A surface that mixes lysines with exposed hydrophobic side chains poses a double problem: a binder has to cover the greasy patches while accommodating the positive charge around them. Here that surface belongs to uS7c, a small ribosomal subunit protein from Bryopsidales. All structures and binding effects below are computed, and none is measured.

Target: MSRRKLKKNTSLLSDPIYQSYLIQLLTNHILKKGKKTLAYKIVQKMLHFIDTKTNKQEDPVDIFNKAINNLRPSFEIKTKRIGGAVYKMPIEINYYRSLTLAVQFLLNATYLKTGKLFYVKLATEILEASQNTGAAIRKKDEIHKIAESNVKLKKKKIN

Starting 64-residue minibinder: DDDDEEVEIFSAALDALKEYDPDLFRRFLDMLDKAAREGDDDEYDEIFDSMYEAGLEVLREVLQ

A model of the two together, with the target as the first chain:
């Protein structure tokens, strides 16, 4: 039935609309002010680099989707002030915010890398994240572990 | 061609900021991290655009 990537009846990981949404989300986070053409070029060069690095054995969009799924936190930490004290409180995170935060983890880790073109750094972080490694994954794991620990403690202590 | 040059300039601008004004680069990264944690996606994107523009200014000064 689908017209122009309009079909929606595949699995979540292979959903063409879902895959297209994540690529668009990444592209939108790179540049805005009339530079979306440049952002698209950067993303296309990144995808091509992944394709070359994997010897075209796996669709680079599938690799990117796997990387984002691995980067999604289940919780986030909010700083709250209670009685003048500052607390780090775990908050359950909705699905769409978890995707946005995953893209932001990826981009922040990418800029910290050295010695290569931005799209190469971005592709490298994506490849590492798809294997559950790399700086972006370590950031997610750190936050996720703190949030998960505090959720368990909060439930025990309150009751 | 021209696409490649723009992509290379984008990378050079970000690298120029990191190399020639590392304190400002660190400030931008802290602001990005804060915007991400607070869920302010529009501010995150504005901060990233501003970081790129700052990098372009540094790059222009270096190339003079």
């Amino acid at each position: 039935m689908s017209r122009r990537k309009l079909k929606k009846n595949t699995s979540l990981l292979s959903d063409p609309i879902y895959q297209s949404y994540l690529i668009q989300l990444l592209t939108n986070h790179i540049l805005k002010k009339g530079k979306k053409t440049l952002a698209y070029k950067i993303v296309q060069k990144m995808l091509h680099f992944i394709d070359t690095k994997t010897n075209k054995q796996e669709d680079p969009v599938d690799i990117f989707n796997k990387a984002i799924n691995n980067l999604r936190p289940s919780f986030e930490i909010k700083t709250k002030r209670i009685g003048g004290a500052v607390y780090k409180m775990p908050i359950e995170i909705n699905y769409y915010r978890s995707l946005t935060l995953a893209v932001q983890f990826l981009l922040n880790a990418t800029y910290l890398k050295t010695g290569k073109l931005f799209y190469v750094k971005l592709a490298t972080e994506i490849l590492e994240a798809s294997q559950n490694t790399g700086a972006a994954i370590r950031k997610k794991d750190e936050i996720h572990k703190i949030a998960e620990s505090n959720v368990k403690l909060k439930k025990k202590k309150i009751n | 061609d021209d696409d490649d040059e723009e992509v290379e300039i984008f990378s050079a601008a970000l690298d120029a900021l990191k190399e020639y004004d590392p304190d400002l680069f660190r400030r931008f990264l802290d602001m990005l991290d804060k915007a991400a944690r607070e869920g302010d996606d529009d501010e995150y994107d504005e901060i990233f655009d501003s970081m790129y523009e700052a990098g372009l200014e540094v790059l222009r000064e270096v190339l003079q």

The binder presents three helices. In the first, Val7, Phe10 and Leu14 cover a patch around target Ile42 and Phe118. The second passes over target Tyr111 and Leu112, and the third runs beside the loop carrying target Lys32 and Lys33. Each variant builds on the best design so far, and only improvements are carried forward.

## Variant 1: position 32

With p.Leu32Phe, predicted binding stays put. In binder helix 2, leucine only grazes target Asn108, whereas phenylalanine rests against target Tyr111. Elsewhere, binder Tyr52 reaches target Leu38, but binder Asp41 loses its hydrogen bond to target Gln104, so the changes may cancel.

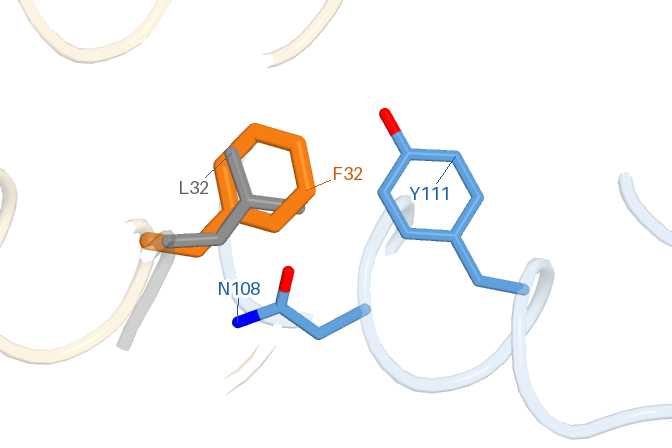
The p.Leu32Phe replacement, with the old side chain gray, the new one orange, and target Asn108 and Tyr111 blue. Each close-up shows one of several predicted models, with close polar atoms joined by dashes; the text follows the consensus of the predictions, so the two can differ.

## Variant 2: positions 14 and 36

When you put p.Leu14Phe/p.Ala36Phe into the binder, modelled affinity holds. Binder position 14 switches from target Phe118 to Tyr111. Binder Phe36 spreads across target Leu101, Gln104, Phe105 and Ile143, but the backbone at binder positions 36 and 37 stops hydrogen bonding to target Arg97. The added packing may merely repay that loss.

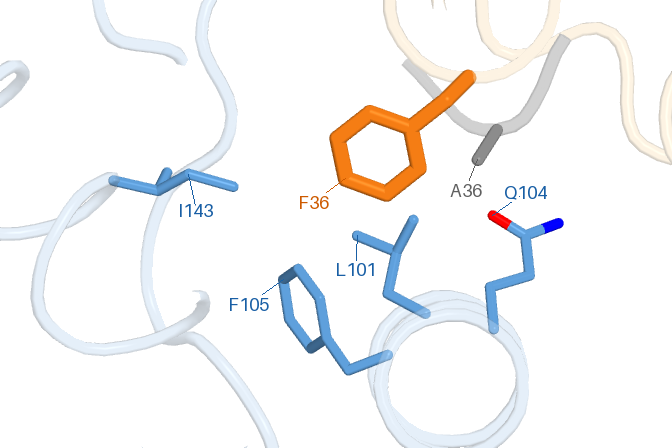
The p.Ala36Phe replacement with target Leu101, Gln104, Phe105 and Ile143.

## Variant 3: position 15

Basically, p.Asp15Asn pushes predicted binding upward. In helix 1, aspartate forms a salt bridge with target Lys121. Asparagine instead hydrogen bonds to that lysine and to the backbone of target Gly115 and Lys116. An uncharged side chain may sit more comfortably against this loop, since partly burying a charge is costly. Asn15 is carried forward.

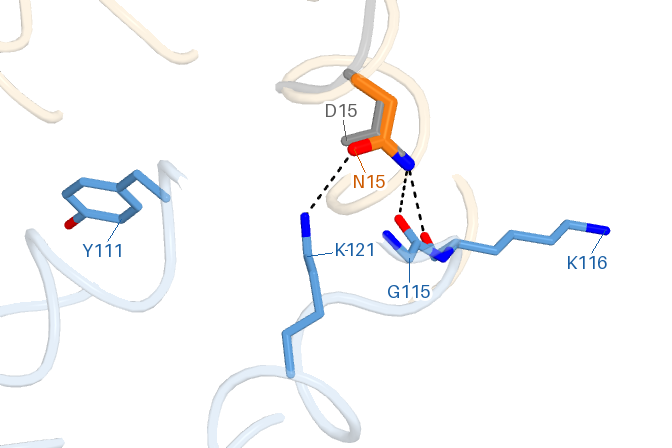
The p.Asp15Asn replacement with target Gly115, Lys116 and Lys121.

## Variant 4: position 14

Taken on its own, p.Leu14Trp appears to disfavor binding in the model. Like phenylalanine earlier, tryptophan leaves target Phe118 for Tyr111. Binder Phe10 also loses target Ile30, and binder Asn15 its hydrogen bond to target Lys121, suggesting that the bulky indole disturbs the seating of helix 1.

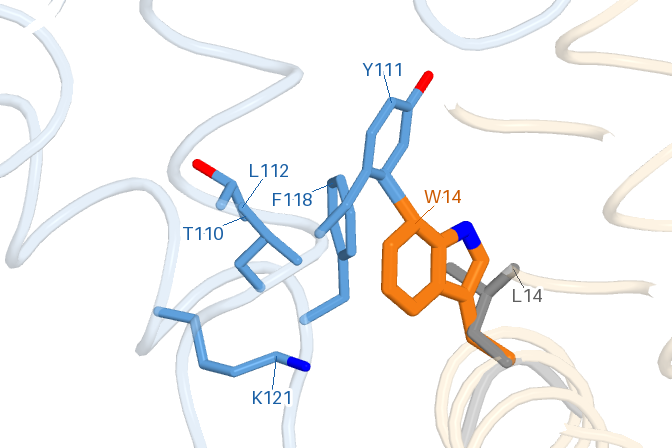
The p.Leu14Trp replacement with target Tyr111, Phe118 and Lys121.

## Variant 5: position 49

The predicted grip of the p.Asp49Asn variant loosens. In helix 3, aspartate hydrogen bonds to the backbone of target Lys32, while asparagine only skims that loop. Binder Phe10 also loses target Ile30. Since the side chain's shape hardly changes, the likely cost is removing negative charge beside the target's lysines.

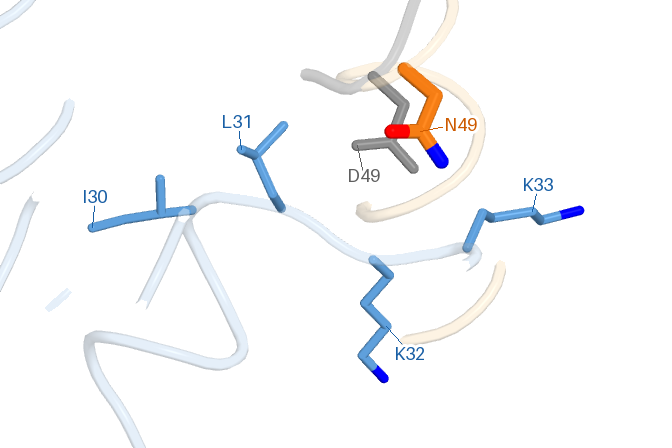
The p.Asp49Asn replacement with target Leu31, Lys32 and Lys33.

## Variant 6: positions 37 and 48

What happens to computed binding with p.Arg37Tyr/p.Phe48Tyr is that it goes down sharply. Binder position 37 trades its backbone hydrogen bond to target Arg97 for contact with target Ile77. Binder Tyr48 hydrogen bonds to the backbone of target Ile30 but loses target Leu31. A hydroxyl may fit this hydrophobic patch poorly, though either replacement could be responsible.

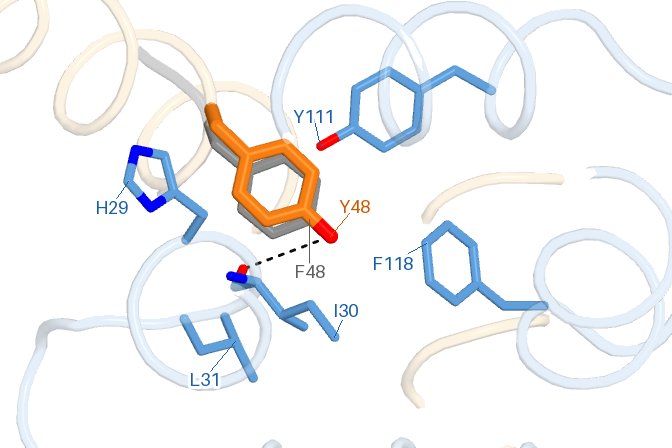
The p.Phe48Tyr replacement with target Ile30, Leu31 and Tyr111.

## Variant 7: position 48

When you put p.Phe48Met into the binder, predicted affinity rises. Methionine keeps contact with target Ile30 and Tyr111 while giving up Leu31. Binder Lys18 and Asp49 gain hydrogen bonds to the backbone of target Leu112 and Lys33, respectively. A flexible, nonpolar side chain may let the surrounding interface settle. Met48 joins Asn15 in the best design so far.

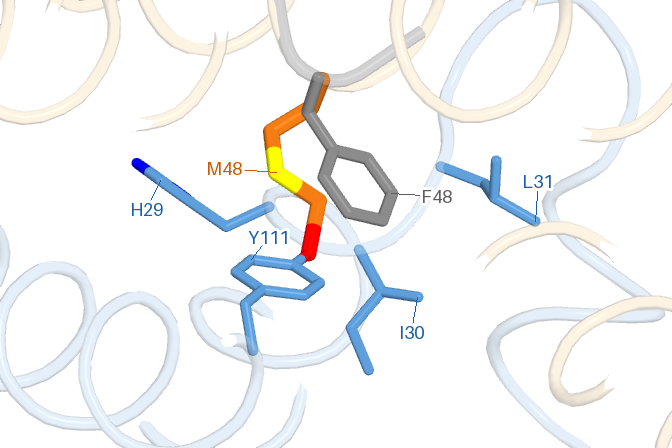
The p.Phe48Met replacement with target Ile30, Leu31 and Tyr111.

## Variant 8: position 41

Basically, p.Asp41Thr moves expected binding nowhere. The helix 3 aspartate hydrogen bonds to target Gln104, whereas threonine only brushes target His29, Thr100 and Gln104. That bond seems dispensable.

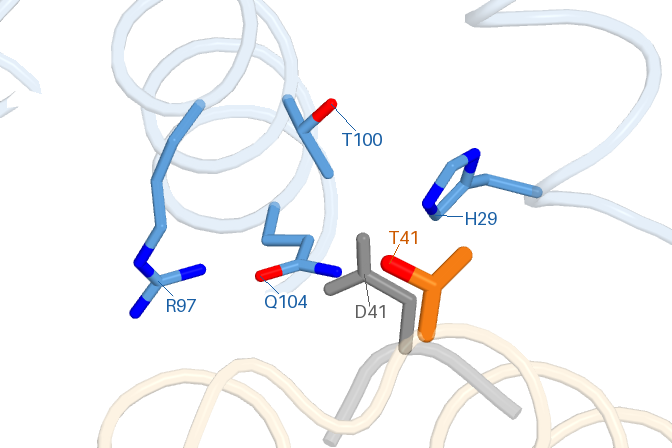
The p.Asp41Thr replacement with target His29, Thr100 and Gln104.

## Variant 9: positions 3 and 11

Taken as a pair, p.Asp3Glu/p.Ser11Glu appears to disfavor modelled binding. Binder position 3 still touches target Lys41 but loses the salt bridge. Binder Glu11 keeps serine's contacts with target Leu117 and the Phe118 backbone, adding packing against Phe118 and a hydrogen bond to the target's Tyr119 backbone. However, binder Val7 loses target Tyr119, which may signal crowding. This variant alone cannot apportion the blame.

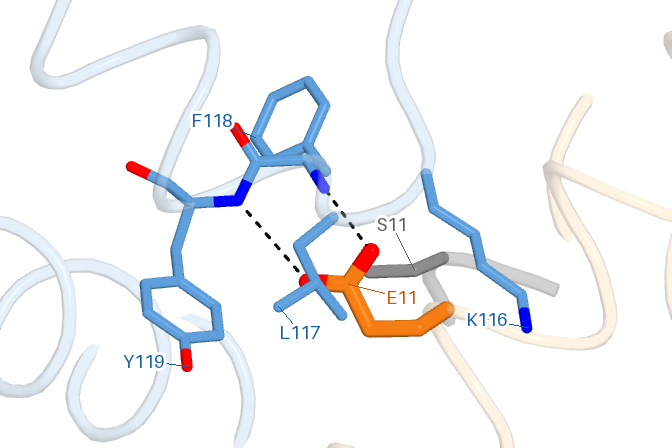
The p.Ser11Glu replacement with target Leu117, Phe118 and Tyr119.

## Variant 10: position 44

The computed grip of the p.Tyr44Glu variant loosens greatly. In helix 3, tyrosine lies against target His29 and Gln104 and hydrogen bonds to target Asn108. Glutamate offers only a hydrogen bond to His29, and binder Asp41, Met48 and Asp49 all lose contacts. The ring probably helps seat the whole helix.

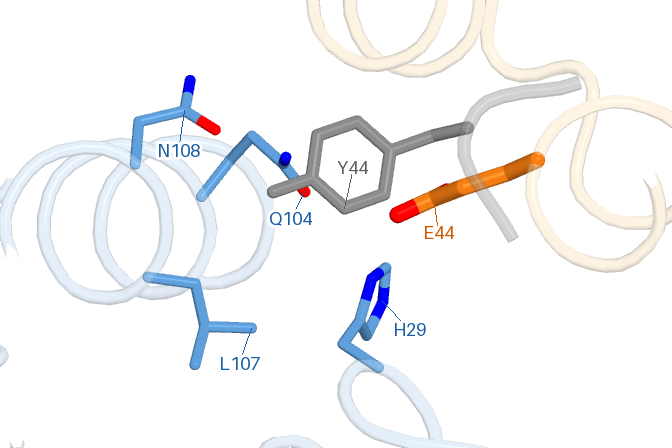
The p.Tyr44Glu replacement with target His29, Gln104 and Asn108.

## Variant 11: position 15

What happens to predicted binding with p.Asn15Ile is that it stays put. Isoleucine leans on target Lys116 where asparagine hydrogen bonds to its backbone, and binder Lys18 loses its bonds to the nearby target backbone. This tolerance suggests that the earlier gain at position 15 owes more to removing aspartate than to asparagine's hydrogen bonds.

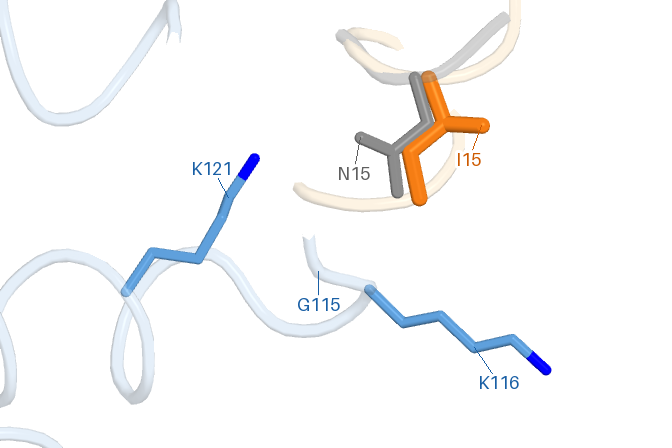
The p.Asn15Ile replacement with target Gly115, Lys116 and Lys121.

## Variant 12: position 49

When you put p.Asp49Glu into the binder, expected affinity holds. Hydrogen bonds to the backbone of target Lys32 and Lys33 give way to packing against Lys32 and a salt bridge with target Lys35. Glutamate serves where asparagine falls short, so charge seems more important here than exact geometry.

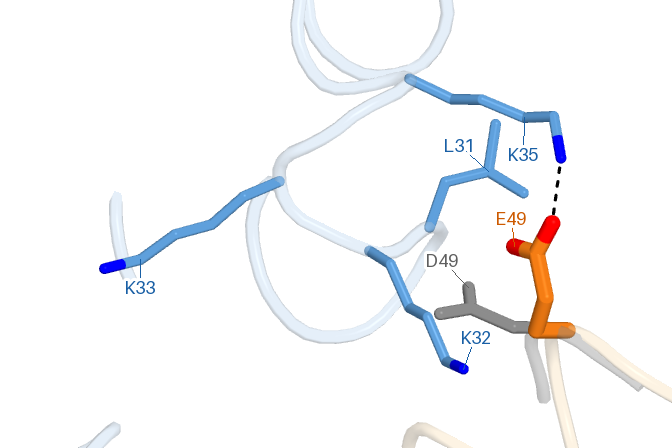
The p.Asp49Glu replacement with target Lys32, Lys33 and Lys35.

## Variant 13: position 8

Basically, p.Glu8Ile leaves computed binding where it is. This helix 1 glutamate scarcely reaches target Leu117, and isoleucine finds no lasting partner, as expected for a peripheral position.

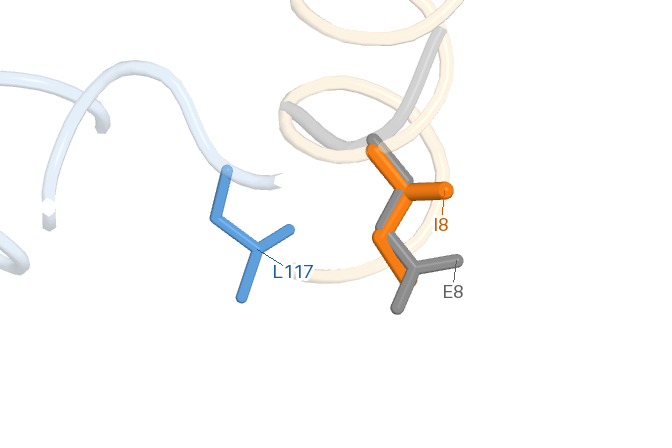
The p.Glu8Ile replacement with target Leu117.

## Variant 14: position 3

Taken on its own, p.Asp3Glu appears binding-neutral in the model. Either acid lies against target Lys41 and forms a salt bridge with it. The loss in variant 9 therefore probably comes from p.Ser11Glu, alone or through the combination.

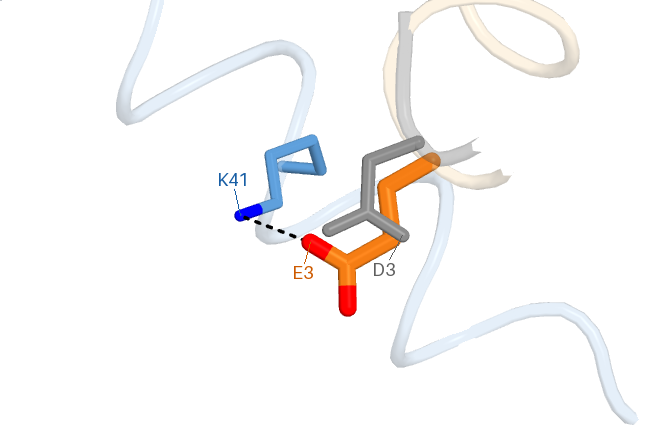
The p.Asp3Glu replacement with target Lys41.

## Variant 15: position 25

The predicted grip of the p.Phe25Val variant neither tightens nor loosens. In helix 2, the smaller valine loses phenylalanine's contact with target Tyr111. Other binder residues, including Leu32 and Met48, also meet that tyrosine and may cushion the loss.

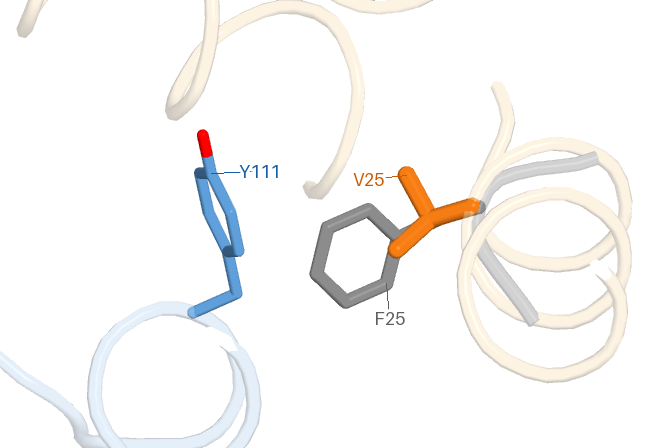
The p.Phe25Val replacement with target Tyr111.

## Variant 16: positions 32 and 48

With p.Leu32Lys/p.Met48Asp, modelled binding goes down. Binder Lys32 retains little of leucine's contact with target Tyr111. Binder Asp48 hydrogen bonds to that tyrosine but loses target Ile30, and the salt bridge from binder Asp33 to target Lys139 disappears. Charges probably suit this hydrophobic patch poorly, although their separate effects are unknown.

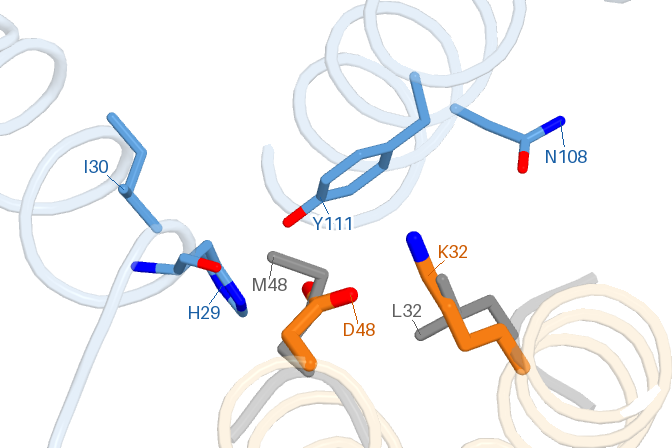
The p.Leu32Lys/p.Met48Asp replacements with target Ile30, Asn108 and Tyr111.

## Variant 17: position 42

When you put p.Asp42Glu into the binder, predicted affinity holds. Both acids make only glancing contact from helix 3 to target Lys32, so the extra length apparently changes little.

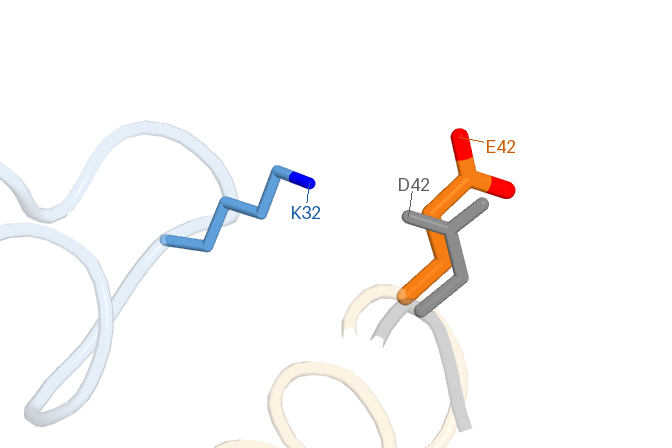
The p.Asp42Glu replacement with target Lys32.

## Variant 18: positions 26 and 29

Basically, p.Arg26Met/p.Leu29Met pushes computed binding upward. In helix 2, Met26 settles on target Leu112, which arginine hardly reaches. Binder Met29 keeps leucine's contacts with target Tyr111 and Leu112 and adds Asn108, while binder Phe25 also gains target Leu112. Better nonpolar coverage plausibly explains the gain, but neither replacement can be credited alone. Both are kept.

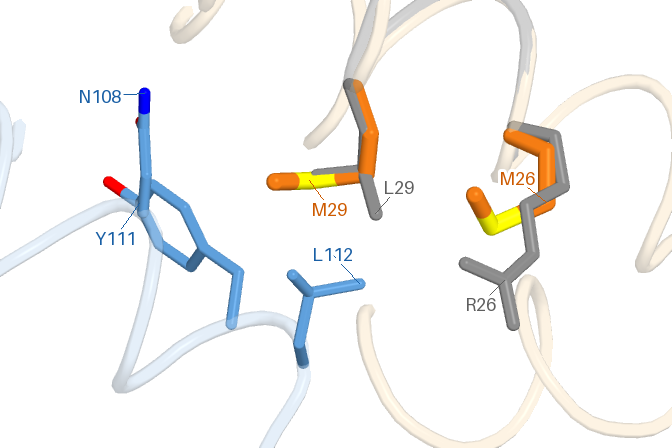
The p.Arg26Met/p.Leu29Met replacements with target Asn108, Tyr111 and Leu112.

## What the predictions favor

The best design overall carries p.Asp15Asn/p.Arg26Met/p.Leu29Met/p.Phe48Met. It is predicted to bind far better than the start, with a confidently modelled interface.

Final sequence: DDDDEEVEIFSAALNALKEYDPDLFMRFMDMLDKAAREGDDDEYDEIMDSMYEAGLEVLREVLQ

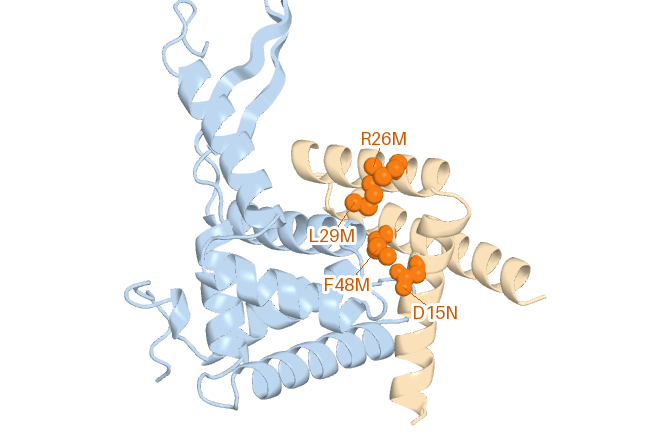
The final complex, with the target pale blue, the binder pale orange, and side chains that differ from the start as orange spheres.

The predictions favor a nonpolar center with an acidic rim. Binder Val7, Phe10 and Leu14 cover the patch around target Ile42 and Phe118, though the first two are never varied. Around target Tyr111 and Leu112, flexible hydrophobic side chains do well: methionine at binder position 48, and at 26 and 29 together. Binder Tyr44 appears to be an anchor against target Gln104 and Asn108.

At the rim, the models favor an acid at binder position 49, facing the lysine-rich loop, but an uncharged residue at 15, despite the salt bridge available there. Binder positions 3, 8, 25, 41 and 42 tolerate the single replacements tried. The predictions argue against tryptophan at binder position 14, trading the ring at 44 for an acid, and neutralizing 49. Less certainly, because the evidence comes from paired replacements, they also discourage glutamate at 11, lysine at 32, tyrosine at 37, and polar or charged groups at 48.